# Tuning a minibinder against a STAS/SEC14 domain protein

The target is a STAS/SEC14 domain-containing protein from Gammaproteobacteria.

Target sequence: MNQFLAHGQFYIRTEGQCLYTQMLGVWNKEGTERYSQAVKNQAQRMLSSPWARIVDLAEFEGGGSEVTAELTRLQRWAKDNSCIYVVFILPKSLVEYMLQSAHDVYQPFEIVQSKQEAEILAQQQLQQYTVI

The starting design is a helical minibinder of 66 residues.

Starting sequence: SISPKGARAVDRIVTIVSMIYGIPPEEIRAAIAADPELRELLKDPDAADDQELELEVLERFLERRA

The target's site includes a glycine-rich loop from Leu57 to Gly64, a helix bearing Thr68, Leu71 and Gln75, strand residues Phe88 and Phe109, and a helix running from Ser93 to Ser101. The binder meets it mainly through helices 1 and 4.

All structures and outcomes here are computed, so every statement about binding is a prediction from a modeled interface, not a measurement. Each trial changes the current lead, initially the starting design, and is compared with it.

## Trial 1: I23V/A48L/L55A

In the binder's loops, Ile23 grazes target His103 and Ala48 has no lasting contact. Leu55, on helix 4, rests against target Ser93, Leu94 and Tyr97.

Predicted affinity is essentially unchanged, and the current lead stays. The loop positions behave as before, while Ala55 only brushes its three partners, suggesting that leucine's bulk is dispensable here.

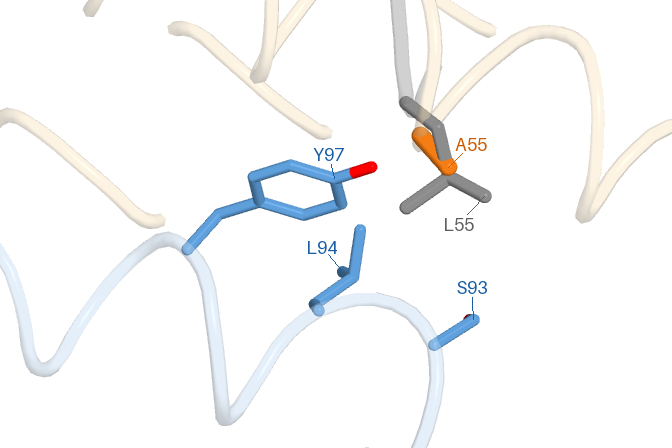
L55A beside target Ser93, Leu94 and Tyr97, with the old side chain gray, the new one orange and target residues blue. Here and below, any dashes link polar atoms that lie close in one sampled model; the discussion ignores those that don't recur across predictions.

## Trial 2: R29T/L58M

Binder Arg29, on helix 2, skims target Gly63, Gly64 and Ser65. Leu58, on helix 4, lies against target Tyr97 and Met98.

The pair is expected to hurt and is dropped. Thr29 loses touch with the target and binder Asp11 leaves target Gly63, while Met58 keeps both partners. Flexible methionine may fit less snugly than leucine, but either change could be responsible.

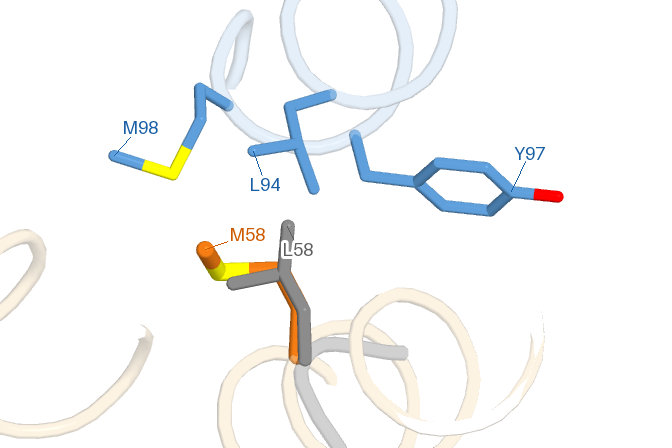
L58M near target Leu94, Tyr97 and Met98.

## Trial 3: T15D/I23V

Binder Thr15, on helix 1, sits against target Phe60 and Gly62 and hydrogen-bonds to the Gly63 backbone. Ile23 grazes target His103.

This design comes out behind in the prediction, even though Asp15 adds hydrogen bonds to the target's Gly64 backbone and Thr68. Val23 loses its faint contact. Since I23V was also in the neutral first trial, aspartate is the likelier cause: stripping water from a carboxylate can cost more than new hydrogen bonds repay.

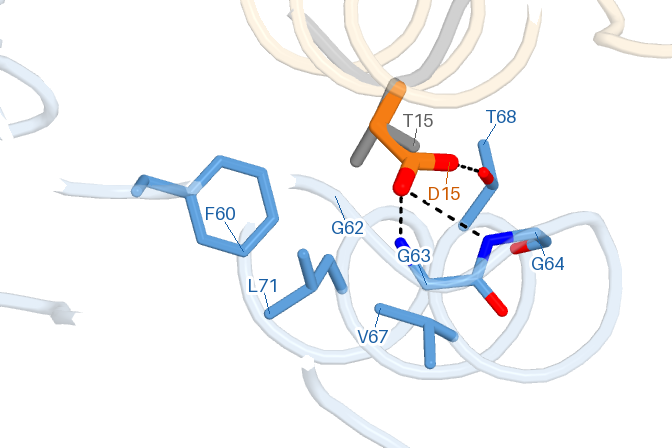
T15D among target Phe60, Gly62 to Gly64, Val67, Thr68 and Leu71.

## Trial 4: R12K/I16W/I20S

All three positions are on binder helix 1. Arg12 hydrogen-bonds to the backbone of target Ala58 and Phe60, Ile16 touches target Leu90, and Ile20 nestles among target Phe88, Leu90, Met98, Phe109 and Ile111.

Predicted affinity falls sharply, and the model cannot place the binder reliably. Each change is suspect: lysine has fewer hydrogen-bond donors than arginine, tryptophan may crowd the interface, and serine cannot fill a hydrophobic pocket.

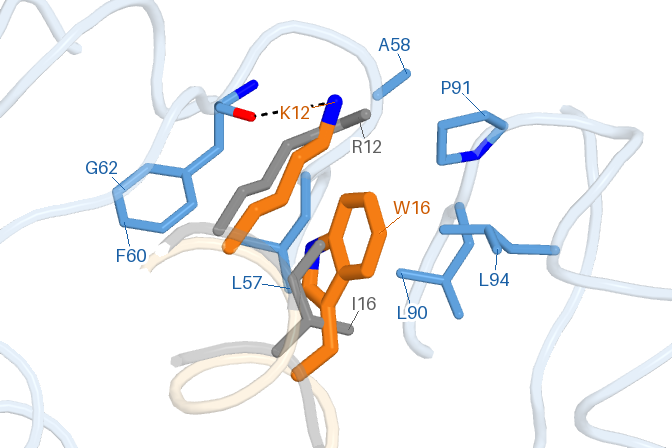
R12K and I16W near target Leu57, Ala58, Phe60, Gly62, Leu90, Pro91 and Leu94.

## Trial 5: R12Q/L58N

Binder Arg12 holds the target's loop backbone and leans on its Glu61, while Leu58 covers target Tyr97 and Met98.

The calculation strongly disfavors the pair, and no dependable binding arrangement emerges. Glutamine lacks arginine's reach and charge, and asparagine brings a polar amide to a greasy surface, so both helices may lose their grip.

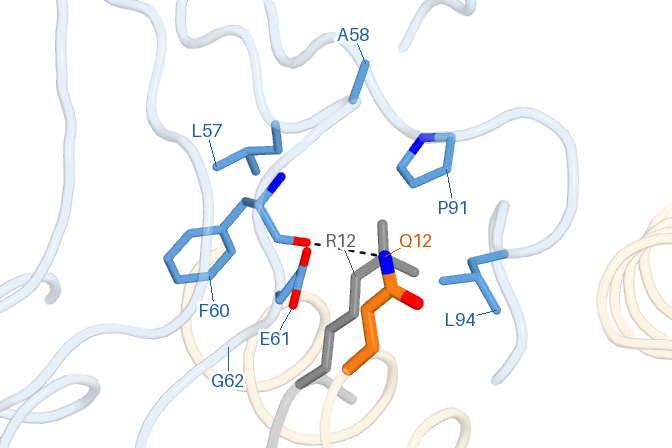
R12Q near target Leu57, Ala58, Phe60, Glu61 and Gly62.

## Trial 6: Y21L/L58P

Binder Tyr21, on helix 1, touches target Met98 and Phe109 and hydrogen-bonds to the Met98 backbone. Leu58 meets target Tyr97 and Met98.

The result is a large predicted loss. The binder shifts: Leu21 now meets target Leu99 and Ala102, Pro58 has no lasting contact, and binder Ile20 leaves target Met98 and Ile111. Proline lacks a backbone NH and may distort helix 4.

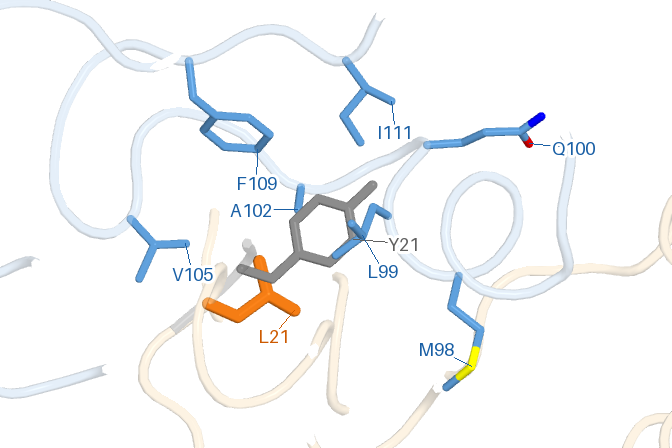
Y21L near target Met98, Leu99, Ala102 and Phe109.

## Trial 7: R8L/I16V

On binder helix 1, Arg8 lightly touches target Glu61, and Ile16 rests on target Leu90.

These changes come out far behind in the prediction. Leu8 and Val16 keep the same partners, so the contacts do not explain the drop. Losing a positive charge near Glu61, or a buried methyl group, might contribute.

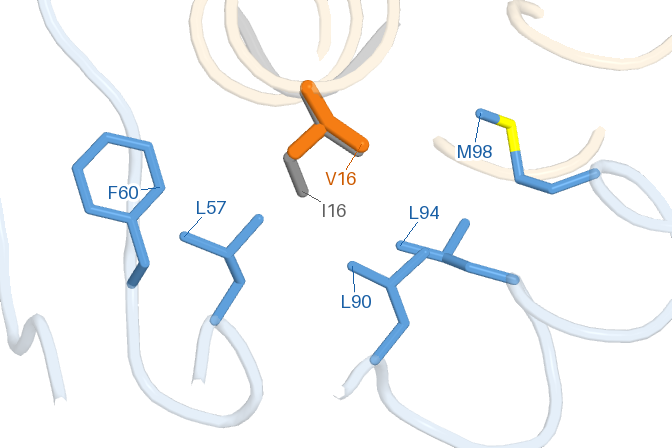
I16V near target Leu57, Phe60, Leu90, Leu94 and Met98.

## Trial 8: T15Q/L58F/E59H

Binder Thr15 fits against the target's glycine-rich loop. On helix 4, Leu58 and Glu59 both contact target Tyr97, and Leu58 also reaches Met98.

The trio is expected to hurt badly, and the binder's placement becomes uncertain. Glutamine and phenylalanine may be too large for these spots, though their effects cannot be separated from histidine's.

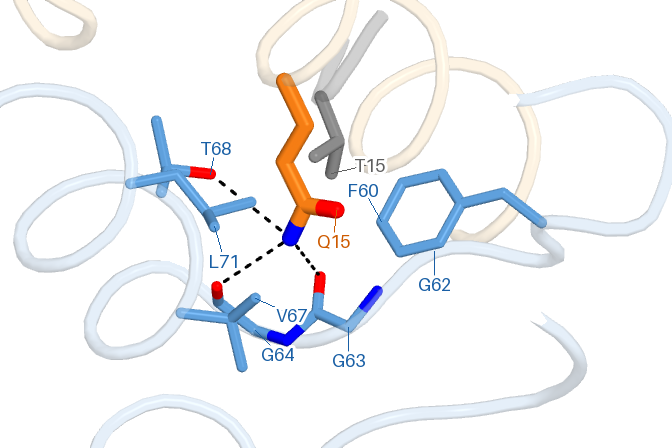
T15Q beside target Phe60, Gly62 to Gly64 and Thr68.

## Trial 9: I16T/L58V/E59P

Binder Ile16 contacts target Leu90, Leu58 contacts target Tyr97 and Met98, and Glu59 lies along Tyr97.

Predicted affinity falls. Thr16 only skims target Leu57, Phe60 and Leu90, and Val58 trades its partners for target Leu94. Pro59 stays on Tyr97 and adds a backbone hydrogen bond to it, which probably cannot offset the thinner hydrophobic packing and helix strain.

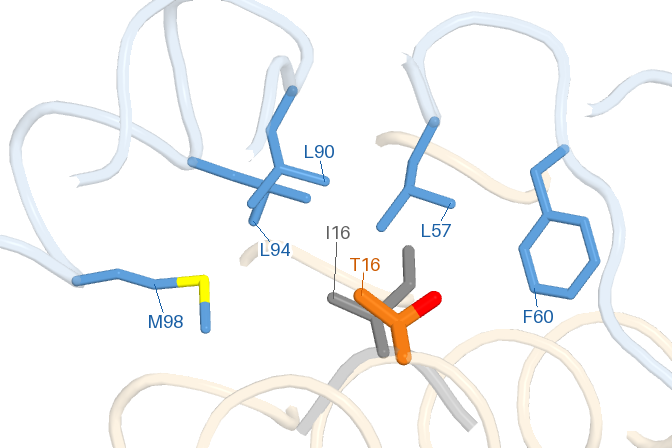
I16T near target Leu57, Phe60, Leu90, Leu94 and Met98.

## Trial 10: M19E/I23S

Binder Met19, on helix 1, lies against target Leu57, Leu71 and Gln75, with its backbone hydrogen-bonded to Gln75. Ile23 is at the edge, by target His103.

A steep predicted loss follows, with no trustworthy model of the complex. Burying glutamate between leucines is the likelier problem, since position 23 makes so little contact.

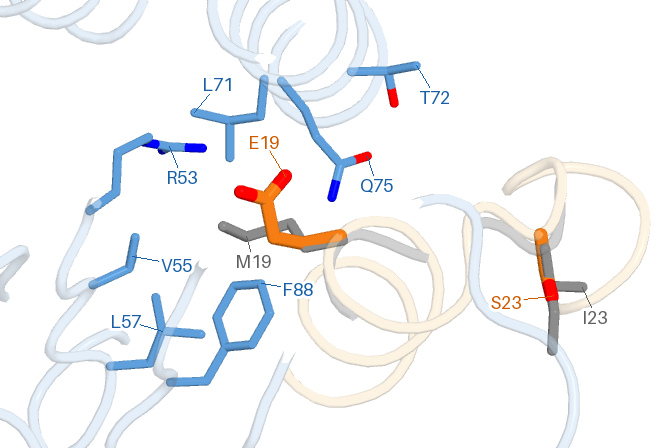
M19E and I23S with target Arg53, Leu57, Leu71, Gln75 and Phe88.

## Trial 11: L62F/R65S

Near the end of binder helix 4, Leu62 touches target Tyr97 and Arg65 touches target His103.

The prediction barely moves, so the current lead stays. Phe62 spreads over target Tyr97, Met98, Ser101 and His103, while Ser65 makes no lasting contact. The two effects may cancel, or this rim may matter little.

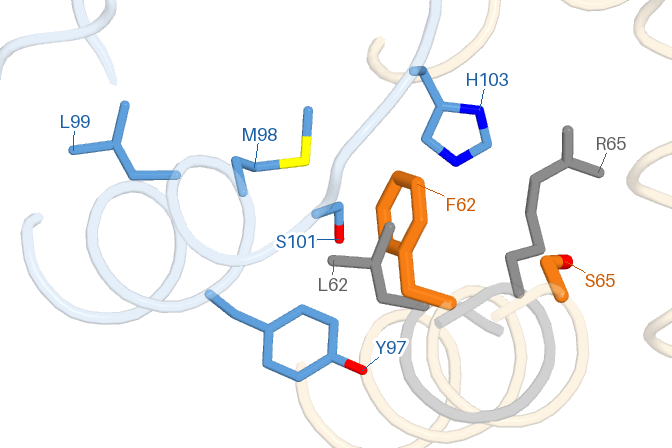
L62F and R65S near target Tyr97, Met98, Ser101 and His103.

## Trial 12: D49S/Q51E/L55A

Binder Asp49 sits in a loop without a regular target partner. On helix 4, Gln51 hydrogen-bonds to target Ser93, and Leu55 contacts target Ser93, Leu94 and Tyr97.

Predicted affinity rises, and all three changes enter the current lead. Ser49 still makes no lasting contact, Glu51 keeps the hydrogen bond and packs against Ser93, and Ala55 packs only on Tyr97. Glutamate may be the better acceptor for serine's hydroxyl. L55A brought no gain in trial 1, but no single change can be credited.

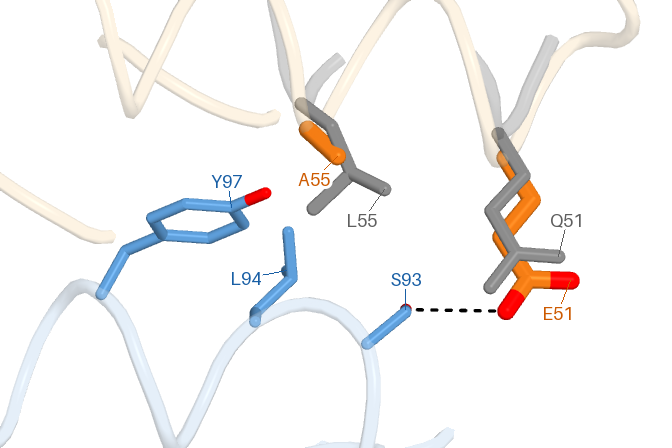
L55A and Q51E beside target Ser93, Leu94 and Tyr97.

## Trial 13: Y21K/L58N

In the current lead, binder Tyr21 contacts target Met98, Ser101 and Phe109, and Leu58 contacts target Leu94, Tyr97 and Met98.

This pair is heavily disfavored by the calculation. Lys21 hydrogen-bonds to the Met98 and Ser101 backbone but loses Phe109. Asn58 scarcely reaches Tyr97 and Met98, and binder Ile20 also leaves Met98. Polar side chains seem poor cover for this hydrophobic patch.

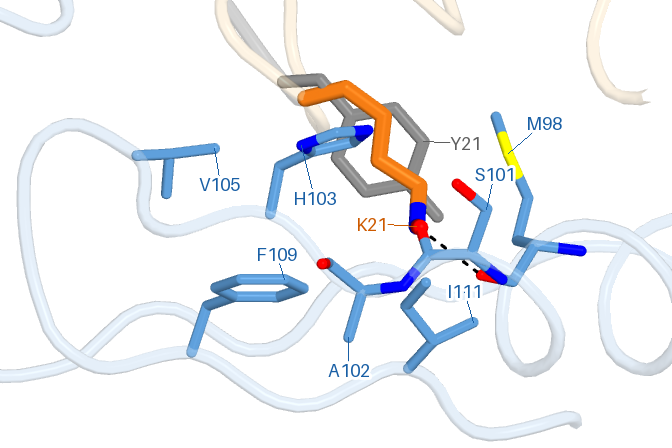
Y21K near target Met98, Ser101, His103 and Phe109.

## Trial 14: D11S/T15L/Y21M

On binder helix 1, Asp11 brushes target Gly62 and Gly63, Thr15 hydrogen-bonds to the Gly63 backbone, and Tyr21 both packs on target Met98 and bonds to its backbone.

The combination gives a predicted loss. Ser11 remains marginal. Leu15 reaches target Val67 and Leu71 but gives up the hydrogen bond, and Met21 keeps only packing on Met98. Either lost bond could matter.

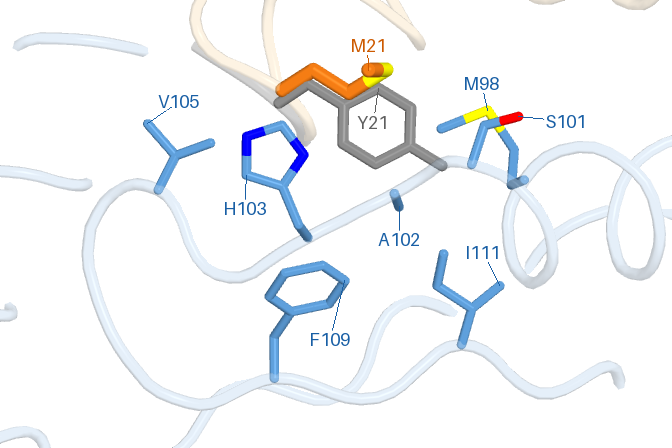
Y21M near target Met98, Ser101, Ala102 and Phe109.

## Trial 15: D11N/E59R

Binder Asp11 just reaches target Gly62 and Gly63, and Glu59 rests on target Tyr97.

The design comes out ahead in the prediction and becomes the current lead. Asn11 settles onto Gly63, Arg59 stays on Tyr97, and binder Arg12 gains a hydrogen bond to the target's Leu57 backbone. Removing a negative charge near target Glu61 may help, as may arginine's affinity for aromatic rings.

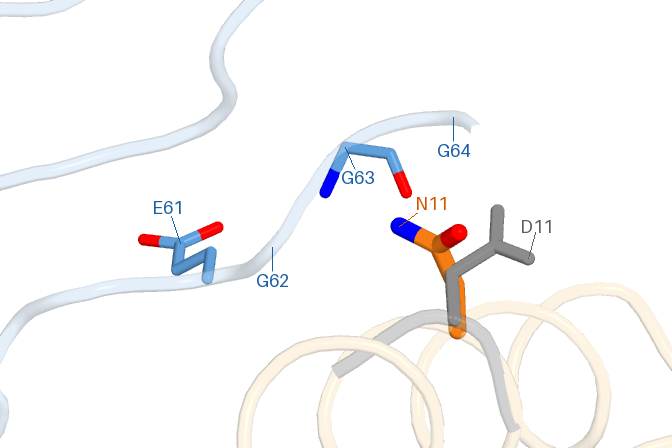
D11N beside target Glu61, Gly62, Gly63 and Gly64.

## Trial 16: K5R/Y21M/E54D

Binder Lys5, on helix 1, has no lasting target contact. Tyr21 now touches target Met98, Ala102 and Phe109, and Glu54, on helix 4, grazes target Leu94.

The calculation favors this set, and it is carried forward. Met21 lies against target Met98, Ser101 and Ala102, while Arg5 and Asp54 remain peripheral. Binder Arg8 forms a salt bridge with target Glu61, a possible source of the gain, although Arg12 loses its bond to Leu57. Methionine is evidently acceptable at 21 in this context, which points suspicion in trial 14 toward T15L.

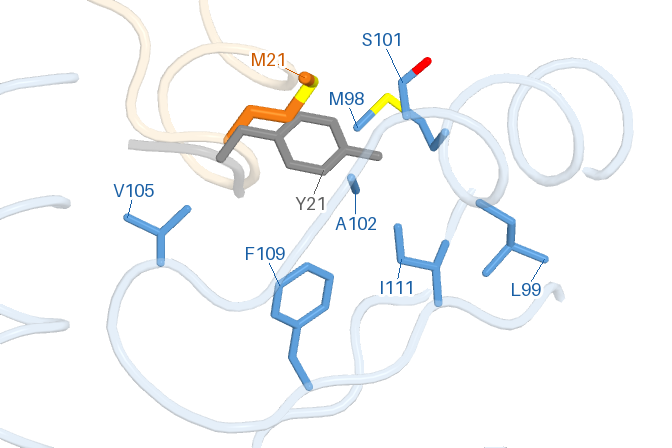
Y21M with target Met98, Leu99, Ser101, Ala102 and Phe109.

## Trial 17: T15I/M19K

Binder Thr15 still bonds to the target's Gly63 backbone, and Met19 lies among target Met23, Leu57 and Leu71.

Predicted affinity falls a long way. Ile15 packs against the loop but has no hydroxyl for the hydrogen bond, and binder Asn11 loses its hold on target Glu61 and Gly63. Lys19 touches target Phe88 but sits near target Arg53, where like charges probably repel.

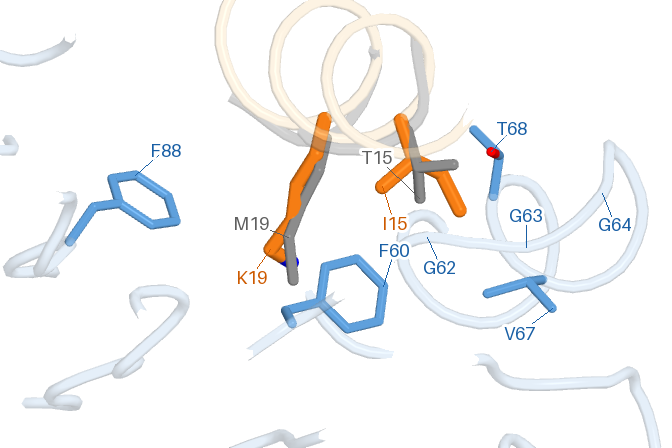
M19K and T15I with target Phe60, Gly62, Gly63, Val67 and Phe88.

## Trial 18: E51Y/L58I/L62V

On binder helix 4, Glu51 now only grazes target Ser93. Leu58 covers target Leu94, Tyr97 and Met98, and Leu62 meets target Tyr97 and Ser101.

The changes are expected to hurt and are not kept. Tyr51 rests on target Lys92 and Ser93, and Ile58 and Val62 keep their partners, but the salt bridge from binder Arg8 to target Glu61 disappears. Beta-branched residues suit helices less well than leucine and may subtly reposition the binder.

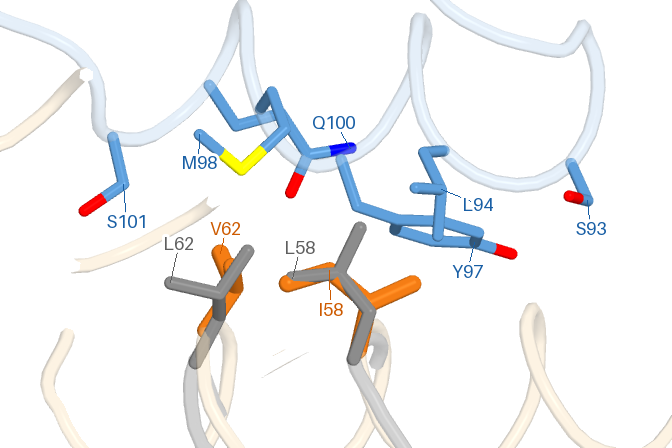
L58I and L62V near target Leu94, Tyr97, Met98 and Ser101.

## The final design

The best design comes from trial 16 and carries K5R/D11N/Y21M/D49S/Q51E/E54D/L55A/E59R. Its predicted affinity is far above that of the start, and its interface is modeled with confidence.

Final sequence: SISPRGARAVNRIVTIVSMIMGIPPEEIRAAIAADPELRELLKDPDAASDEELDAEVLRRFLERRA

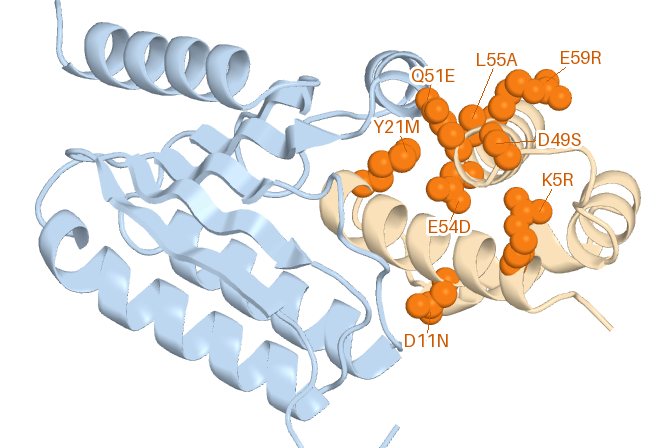
The final complex, with the target pale blue, the binder pale orange and side chains that differ from the start as orange spheres.

## What this target wants from a binder

Because changes always came in groups, these preferences are inferences. Along the target's glycine-rich loop, the predictions favor polar partners on binder helix 1: Arg8 paired with target Glu61, Asn11 and Arg12 bonding to the loop backbone, and small, neutral Thr15 bonding to Gly63.

Beside these, they favor aliphatic side chains. Binder Ile16 meets target Leu90, Met19 sits by target Leu57 and Leu71, and Ile20 and Met21 cover the patch around target Met98. On helix 4, Leu58 lies over target Leu94, Tyr97 and Met98, and every design replacing it falls behind in the prediction. Arg59 and Leu62 add contact with Tyr97, while positions 55, 62 and 65 appear more tolerant.

The predictions argue against replacing Arg12 or Thr15, resizing Ile16, placing a charge at 19 or polar residues at 20 and 58, and putting proline in helix 4. Extra contacts alone do not ensure a predicted gain.